Nanobody substitutions at a strand of a bacterial helicase-related protein

The target was a bacterial helicase-related protein, possibly a single domain of it.

Target sequence: MIELLTKKHPKEKVLVFSQFADTVRYLERRLKGAGVNAMAAVSGDTSDPTSFAWRFSPGSNNKRDKIKIAEELRVLIATDVLSEGQNLQDGAILVNYDLP

Starting nanobody sequence: QVQLQESGGGLVQAGGSLTLSCAVSGLSVRTLLVGWFRQAPGKEREFVAAIVGAAGITYYTDSVKGRFTISRDNAKNTVFLQMNSLKPEDTAVYYCAALSSRIIRLNPRPSDMDYWGQGTQVTVSS

Co-folded model of the target and the binder:
């Protein structure tokens, strides 16, 4: 995971998906400790998950003028709480963390 | 083994609508990228739309945005393409395709896909 985000795709937007909230929290801690910036985690206990979708994908949500550069996310770690209805099309890479 | 079976193709007048279905067996649509590609006569197969992962994230090529909607029914393990406001330029063989990978580029090329259906013809008459 760290090599993927820092070496292979250092500037591309990455969505990391897991169905387990504990995995999402674990990944957030690990990646923050490794110096991955512009990152957030979203799970079932997150208030206002739509605001994270706008920060990750401001172009596709027509929010470019509302989202400051400092607020923009490159990495979004999420459970399925970001289910159908959220637009994440600025993303370039999806990681299915739970797949073998 | 993963298998894809398309249905719903046919002849329709310009301005009309069709719904394509892709029944998936072997793996859950929640663990896959499942998408639609199309190939018009004399042209290369091109990406149309995809729905990805458990979150059901959707992507569309620009020429269909606002007219086509991809969706799925997880209980039936089936992906749908609702095609509205059809134009003669939409005439093509439509293929369902799937990708089972931990890491997915979200503008997939035909060469990236692991599984293909046999295709269904959509013909839009003027």
């Amino acid at each position: 995971m760290i090599e993927l985000l820092t070496k292979k795709h250092p500037k591309e937007k990455v969505l990391v998906f897991s169905q387990f909230a504990d995995t999402v929290r674990y990944l957030e801690r690990r990646l923050k400790g490794a110096g991955v910036n512009a990152m957030a985690a979203v799970s079932g206990d997150t208030s206002d998950p739509t605001s994270f979708a706008w920060r990750f994908s401001p172009g596709s949500n027509n929010k470019r003028d509302k989202i400051k550069i400092a607020e923009e996310l490159r990495v979004l770690i999420a459970t399925d709480v970001l289910s159908e209805g959220q637009n994440l099309q600025d993303g370039a890479i999806l990681v299915n963390y739970d797949l073998p | 083994q993963v298998q894809l079976q398309e249905s719903g193709g046919g002849l329709v007048q310009a301005g009309g609508s069709l719904t394509l279905s892709c029944a998936v067996s072997g793996l859950s649509v929640r663990t896959l990228l499942v998408g639609w590609f199309r190939q018009a006569p004399g042209k290369e197969r091109e990406f149309v739309a995809a729905i990805v992962g458990a979150a059901g994230i959707t992507y569309y090529t620009d020429s269909v945005k606002g007219r086509f909607t991809i969706s799925r029914d997880n209980a039936k393990n089936t992906v749908f393409l609702q095609m509205n406001s059809l134009k003669p330029e939409d005439t093509a063989v439509y293929y369902c395709a799937a990708l089972s990978s931990r890491i997915i580029r979200l503008n997939p090329r035909p060469s990236d896909m692991d599984y293909w259906g046999q295709g269904t013809q959509v013909t839009v008459s003027s």

The site centred on the target strand I93–N96, its flanking loops, and nearby target residues L4, E12 and F17. Numbering is sequential along each chain and follows no antibody scheme. Residues belong to the nanobody unless labelled as the target's. Structures and outcomes alike were computed, and nothing was measured in a laboratory.

In the starting model, CDR3 lay alongside the strand, with R102, I104 and L106 forming backbone hydrogen bonds to target N96, L94 and A92, respectively. CDR2 contributed side-chain packing, while R30 and R105 formed salt bridges to target D80 and E12. Each step altered the best design so far, called the reference, and was compared with it.

1. R105→G/L106→A ranked worse than the starting design. R105 had paired with target E12 and lain against target I93, while L106 had covered target G91 through L94. The variant could not be placed reliably on the target. Losing a charge and much nonpolar surface was a plausible cause, though the two effects could not be separated.

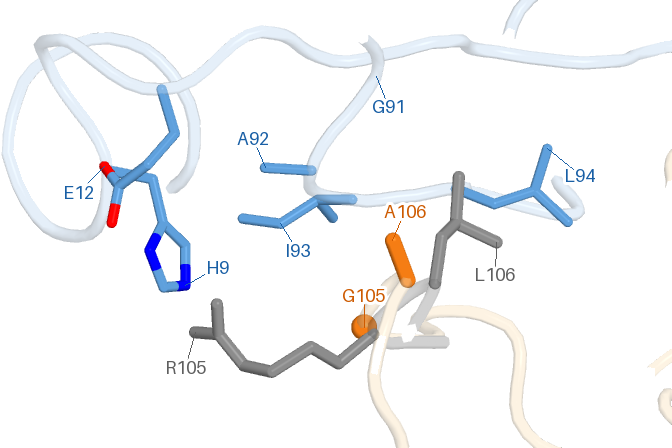
R105→G and L106→A near target E12 and G91–L94, with old side chains in gray, new ones in orange and target residues in blue. Throughout, dashed lines are the polar contacts of just the one model drawn; the discussion ignores those that don't recur across predictions.

2. With R102→I/L106→V, predicted binding was far weaker, and no dependable arrangement of the complex emerged. R102 had donated hydrogen bonds to the backbone of target Y97 and L99, which an isoleucine side chain cannot do. Valine kept position 106 nonpolar but shortened its reach, so either substitution could have contributed.

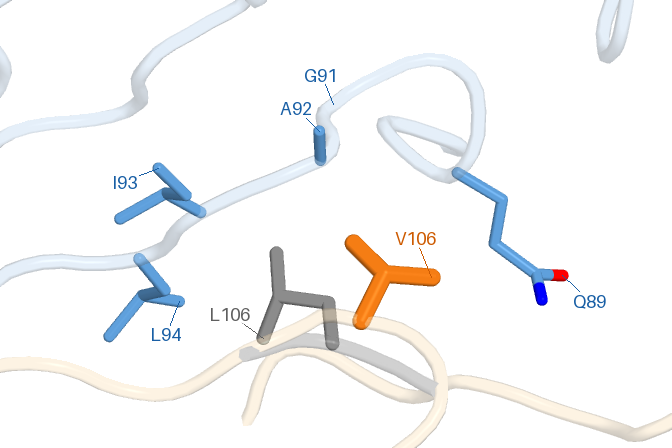
L106→V beside target Q89 and G91–L94.

3. R102→G/R105→L/L106→N ranked far worse. The substitutions removed the arginine that reached the target L99 loop and the charge facing target E12, and put a polar amide where leucine had packed. The binding geometry was uncertain, as might be expected when so much of the CDR3 contact surface changes at once.

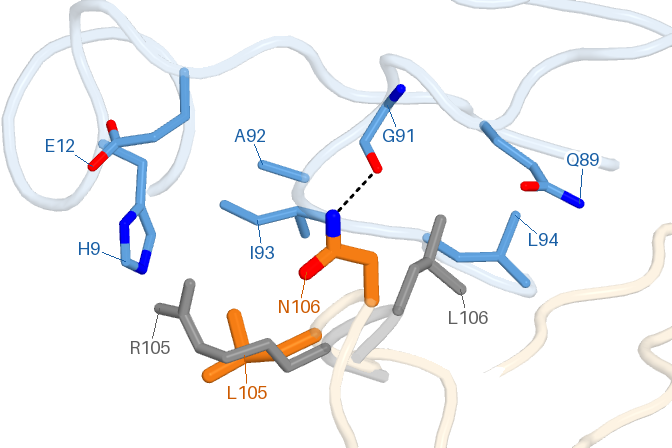
R105→L and L106→N with target H9, E12 and G91–L94.

4. I51→V/V52→F left the ranking about the same and was not kept. I51 had only grazed target E84, and valine found no lasting partner. F52 preserved the packing against target L94 and extended it to target N96, but I57 lost contact with target L88. The gain and loss may have cancelled.

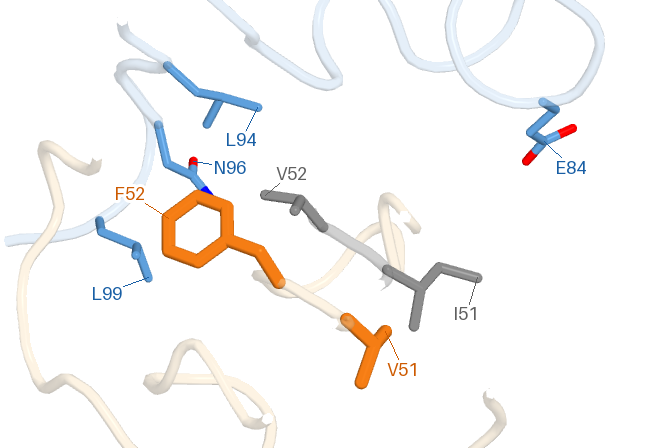
I51→V and V52→F with target E84, L94 and N96.

5. T31→L/I51→T/L106→R was expected to hurt. T31 and I51 had been at the margins, near target L99 and E84, whereas L106 had lain directly against the strand. A charged group in place of that leucine was the most obvious suspect, but the model was too uncertain to show new contacts.

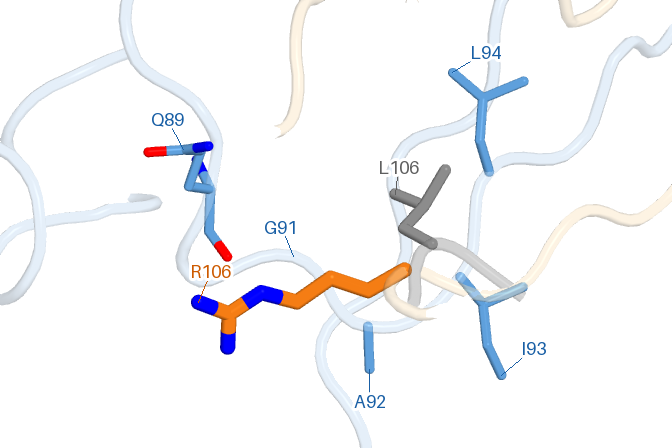
L106→R next to target Q89 and G91–L94.

6. Predicted binding weakened with G56→L/I104→R/R105→K, and the nanobody had no reliable placement. Leucine added bulk near target E84, and arginine brought charge where I104 had rested on target L94. Lysine preserved the positive charge that had faced target E12, though with a shorter reach. No single cause could be assigned.

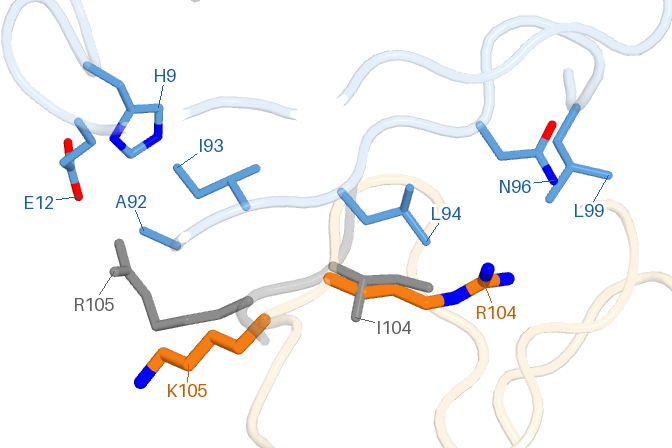
I104→R and R105→K with target E12, I93, L94 and N96.

7. R30→S/A54→S/M113→F made little difference to predicted binding, and the starting design remained the reference. The salt bridge to target D80 disappeared, S54 only brushed target F17 and N96, and position 113 still lacked a steady contact. Packing on target L4, L88 and I93 also lapsed. The unchanged ranking suggested that the R30 salt bridge was dispensable.

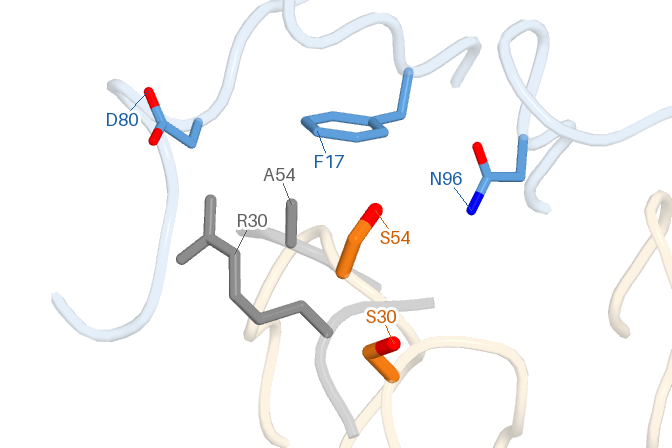
R30→S and A54→S near target F17, D80 and N96.

8. A54→P/I57→Y/I104→Q ranked better and became the reference. A54 had scarcely reached target D80, whereas proline packed against target F17. Y57 retained isoleucine's contacts with target L15 and L88, added target L82 and S83, and hydrogen-bonded to the backbone of target T79. Q104 kept the backbone pairing with target L94 but exchanged packing there for a hydrogen bond to target N96. A stiffer loop, a broad ring and a well-placed amide could each have helped.

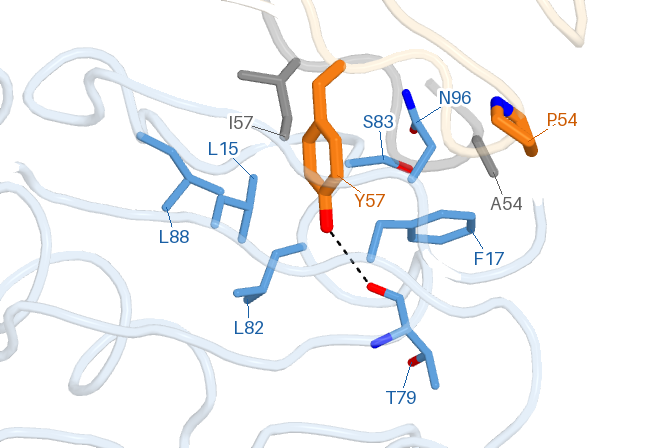
A54→P and I57→Y among target L15, F17, T79, L82, S83 and L88.

9. Against the new reference, I103→Y/R105→G was expected to hurt greatly. I103 had packed against target L4, and R105 had engaged target E12 and I93. No trustworthy complex was obtained. Glycine removed the charged side chain and may have loosened the paired CDR3 segment, while the effect of the larger ring remained unresolved.

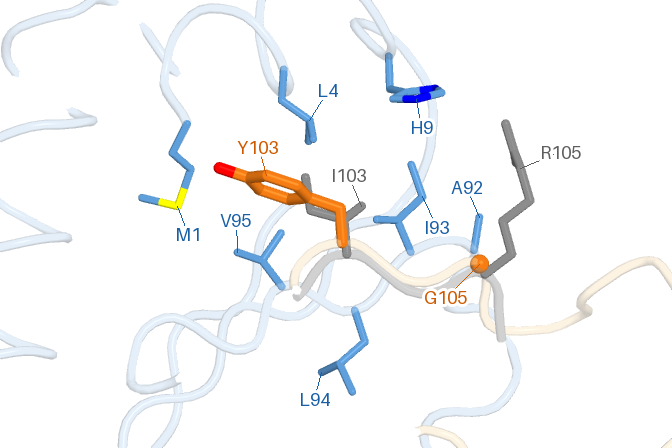
I103→Y and R105→G with target L4, H9, I93 and V95.

10. Y59→K/L106→H gave weaker predicted binding. Lysine largely gave up the tyrosine's packing on target Q89. H106 kept the backbone bond to target A92 and added a hydrogen bond to target G91, but no longer covered target I93 and L94. Q104 also lost its bond to target N96. The new polar contact apparently did not make up for such losses.

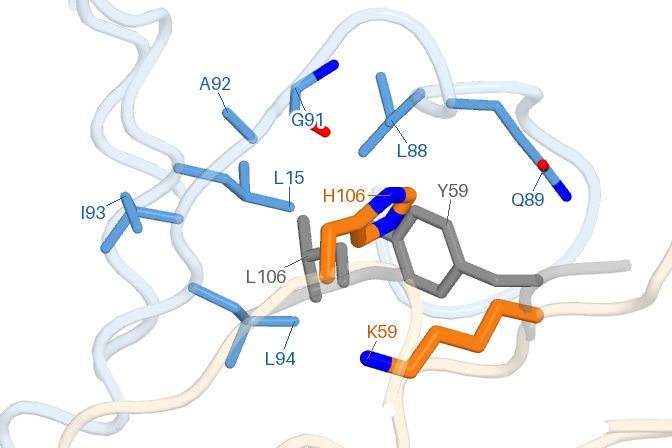
Y59→K and L106→H beside target Q89 and G91–L94.

11. Y59→M/R102→L/I103→Y ranked worse. M59 still met target Q89, L102 kept the backbone pairing with target N96 and packed on target L99, and Y103 reached beyond target L4 to I93 and V95. These local contacts did not explain the decline. Shifts in CDR2 may have mattered, since P54 left target F17 and Y57 left target L15, although both found other partners.

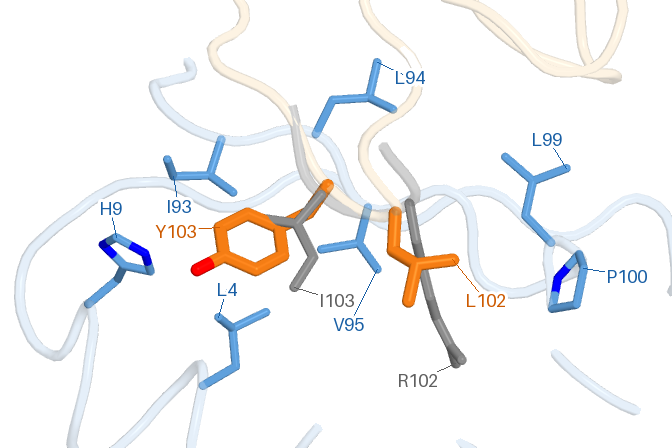
R102→L and I103→Y with target L4, I93, V95 and L99.

12. Predicted binding was much weaker after G53→N/A55→L/R102→F. Position 53 stayed at the fringe of target N96, and F102 kept its backbone pairing while resting on target L99. L55 still touched target F17 and D80 but lacked alanine's backbone hydrogen bond to target S83. Q104 lost its bond to target N96 and T31 its contact with target L99, suggesting that added bulk had disturbed the neighbouring residues.

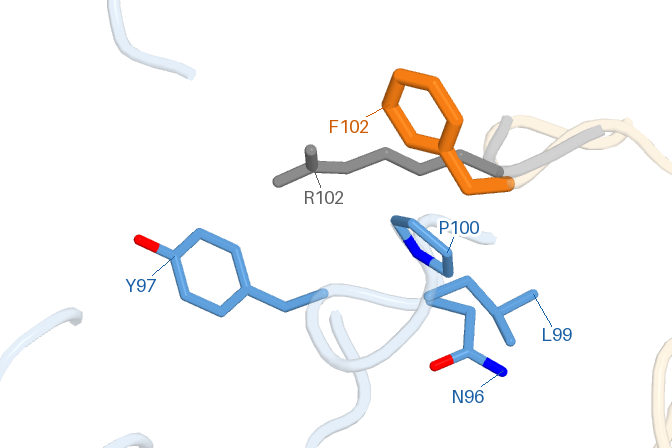
R102→F near target N96, Y97, L99 and P100.

13. Y59→V/R102→I/L106→P ranked far worse, leaving the position of the nanobody in doubt. Proline has no backbone NH and restricts the chain's shape, so it may have disrupted the pairing of position 106 with target A92. The accompanying substitutions also removed the ring beside target Q89 and the arginine at the other end of the paired segment.

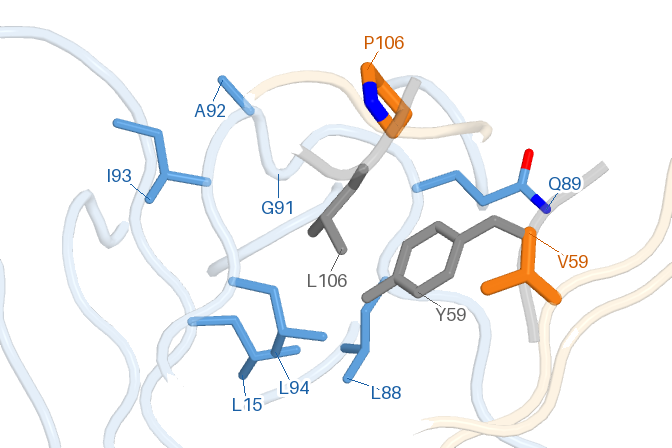
Y59→V and L106→P with target L88, Q89 and G91–L94.

14. V52→L/S100→A was expected to help, and both substitutions were carried forward. Like valine, L52 packed against target L94, and its greater length may have improved the fit. P54 gained contacts with target N96 and L99, while A55 left target D80 and L106 left target L94. Position 100 had no persistent contact in either form, but an indirect contribution through the shape of CDR3 remained possible.

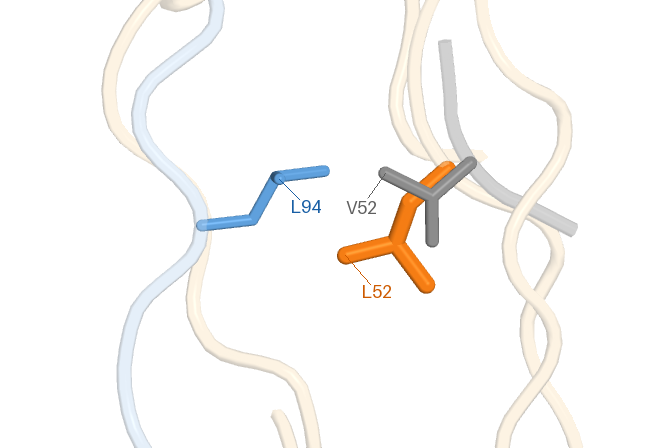
V52→L beside target L94.

15. With Y57→M/Y59→H/R105→V, the design ranked far worse. M57 held target L15 and L88 but lost the tyrosine's packing on target L82, S83 and L94 and its hydrogen bond to target T79. V105 could not pair with target E12 and hardly reached target I93. Because H59 preserved the contact with target Q89, positions 57 and 105 were the likelier sources of the decline.

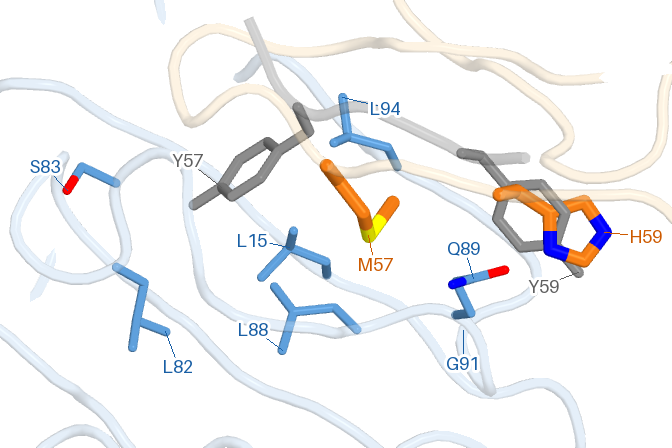
Y57→M and Y59→H among target L15, L82, S83, L88 and Q89.

16. Y59→M/N107→R weakened predicted binding. N107 had lacked a steady partner, whereas arginine hydrogen-bonded to the backbone of target Q89 and G91. Framework K65 also bonded to target Q89, and Y57 to the backbone of target L88. However, M59 did not maintain the packing on target Q89, P54 left target F17, and Y57 left target L15 and L82. The lost packing may have outweighed the new bonds.

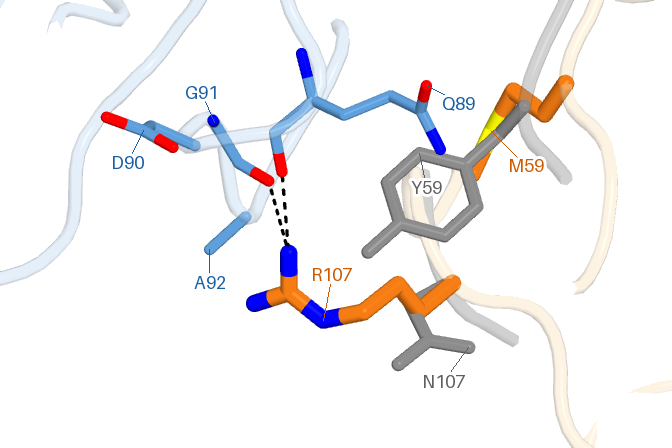
Y59→M and N107→R along target Q89–A92.

17. L33→E/Y59→M/N107→R strengthened predicted binding and became the reference. R107, K65 and Y57 formed the same new hydrogen bonds as in step 16, but M59 now packed against target Q89, as the tyrosine had. The two variants differed only by L33→E, which therefore accounted for the reversal in this background. E33, like the leucine before it, had no steady target contact. It may have acted through loop shape or overall charge, but the contacts did not establish a mechanism.

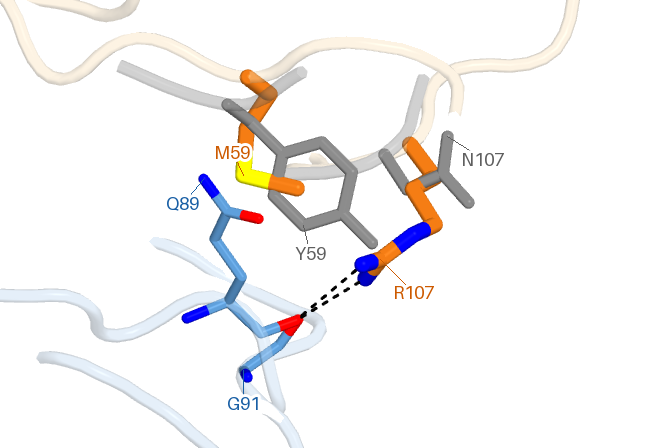
Y59→M and N107→R with target Q89 and G91.

18. L52→I/Y57→D/S101→V was expected to hurt severely, and its interface could not be modelled with confidence. Aspartate put a short, charged side chain where tyrosine had packed against target L88 and bonded to its backbone, probably a poor exchange. Altered branching beside target L94 and a nonpolar group near target N96 could also have contributed.

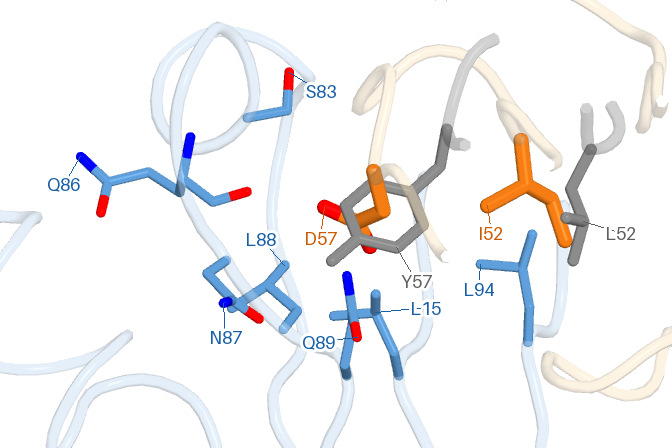
L52→I and Y57→D near target L15, S83, L88 and L94.

19. T31→L/Q104→S/L106→T ranked far worse. L31 still packed on target L99, and positions 104 and 106 kept their backbone pairing. The shorter S104 missed target N96, while T106 gained a hydrogen bond to target G91 but lost target I93. The salt bridge from R105 to target E12 and the M59 contact with target Q89 also vanished. Backbone pairing seemed insufficient without the surrounding side-chain contacts.

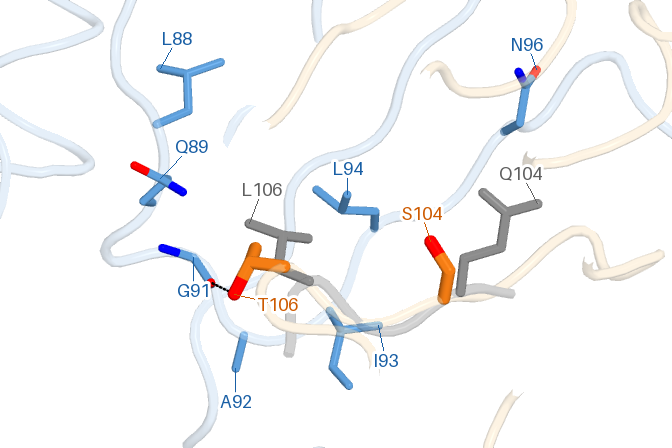
Q104→S and L106→T along target G91–L94 and N96.

The best design was the one from step 17, which ranked far better than the start and had a confidently predicted interface. It combined A54→P/I57→Y/I104→Q, V52→L/S100→A and L33→E/Y59→M/N107→R.

Final sequence: QVQLQESGGGLVQAGGSLTLSCAVSGLSVRTLEVGWFRQAPGKEREFVAAILGPAGYTMYTDSVKGRFTISRDNAKNTVFLQMNSLKPEDTAVYYCAALASRIQRLRPRPSDMDYWGQGTQVTVSS

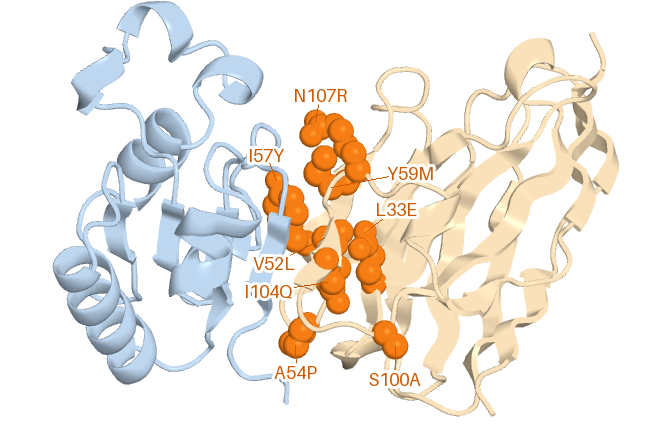
The whole final complex, with the target in pale blue, the nanobody in pale orange and side chains that differ from the start as orange spheres.

The predictions favored a binder whose CDR3 paired its backbone with target A92, L94 and N96 and supported that pairing with matched side chains. These were an arginine at 102 to reach the backbone of target Y97 and L99, a nonpolar residue at 103 for target L4, an amide at 104 for target N96, an arginine at 105 for target E12, and a leucine at 106 against the strand.

Around this core, they favored leucine at 52 on target L94, compact residues at 54 and 55, and tyrosine at 57 for both packing and hydrogen bonding. M59 and R107 engaged the loop around target Q89, but the pair was favored only with E33.

The changes to avoid were replacing R102, R105 or L106 and removing the ring at 57. Every variant that did so ranked worse, even when it made new contacts, although each also carried other substitutions, so the individual costs remained uncertain.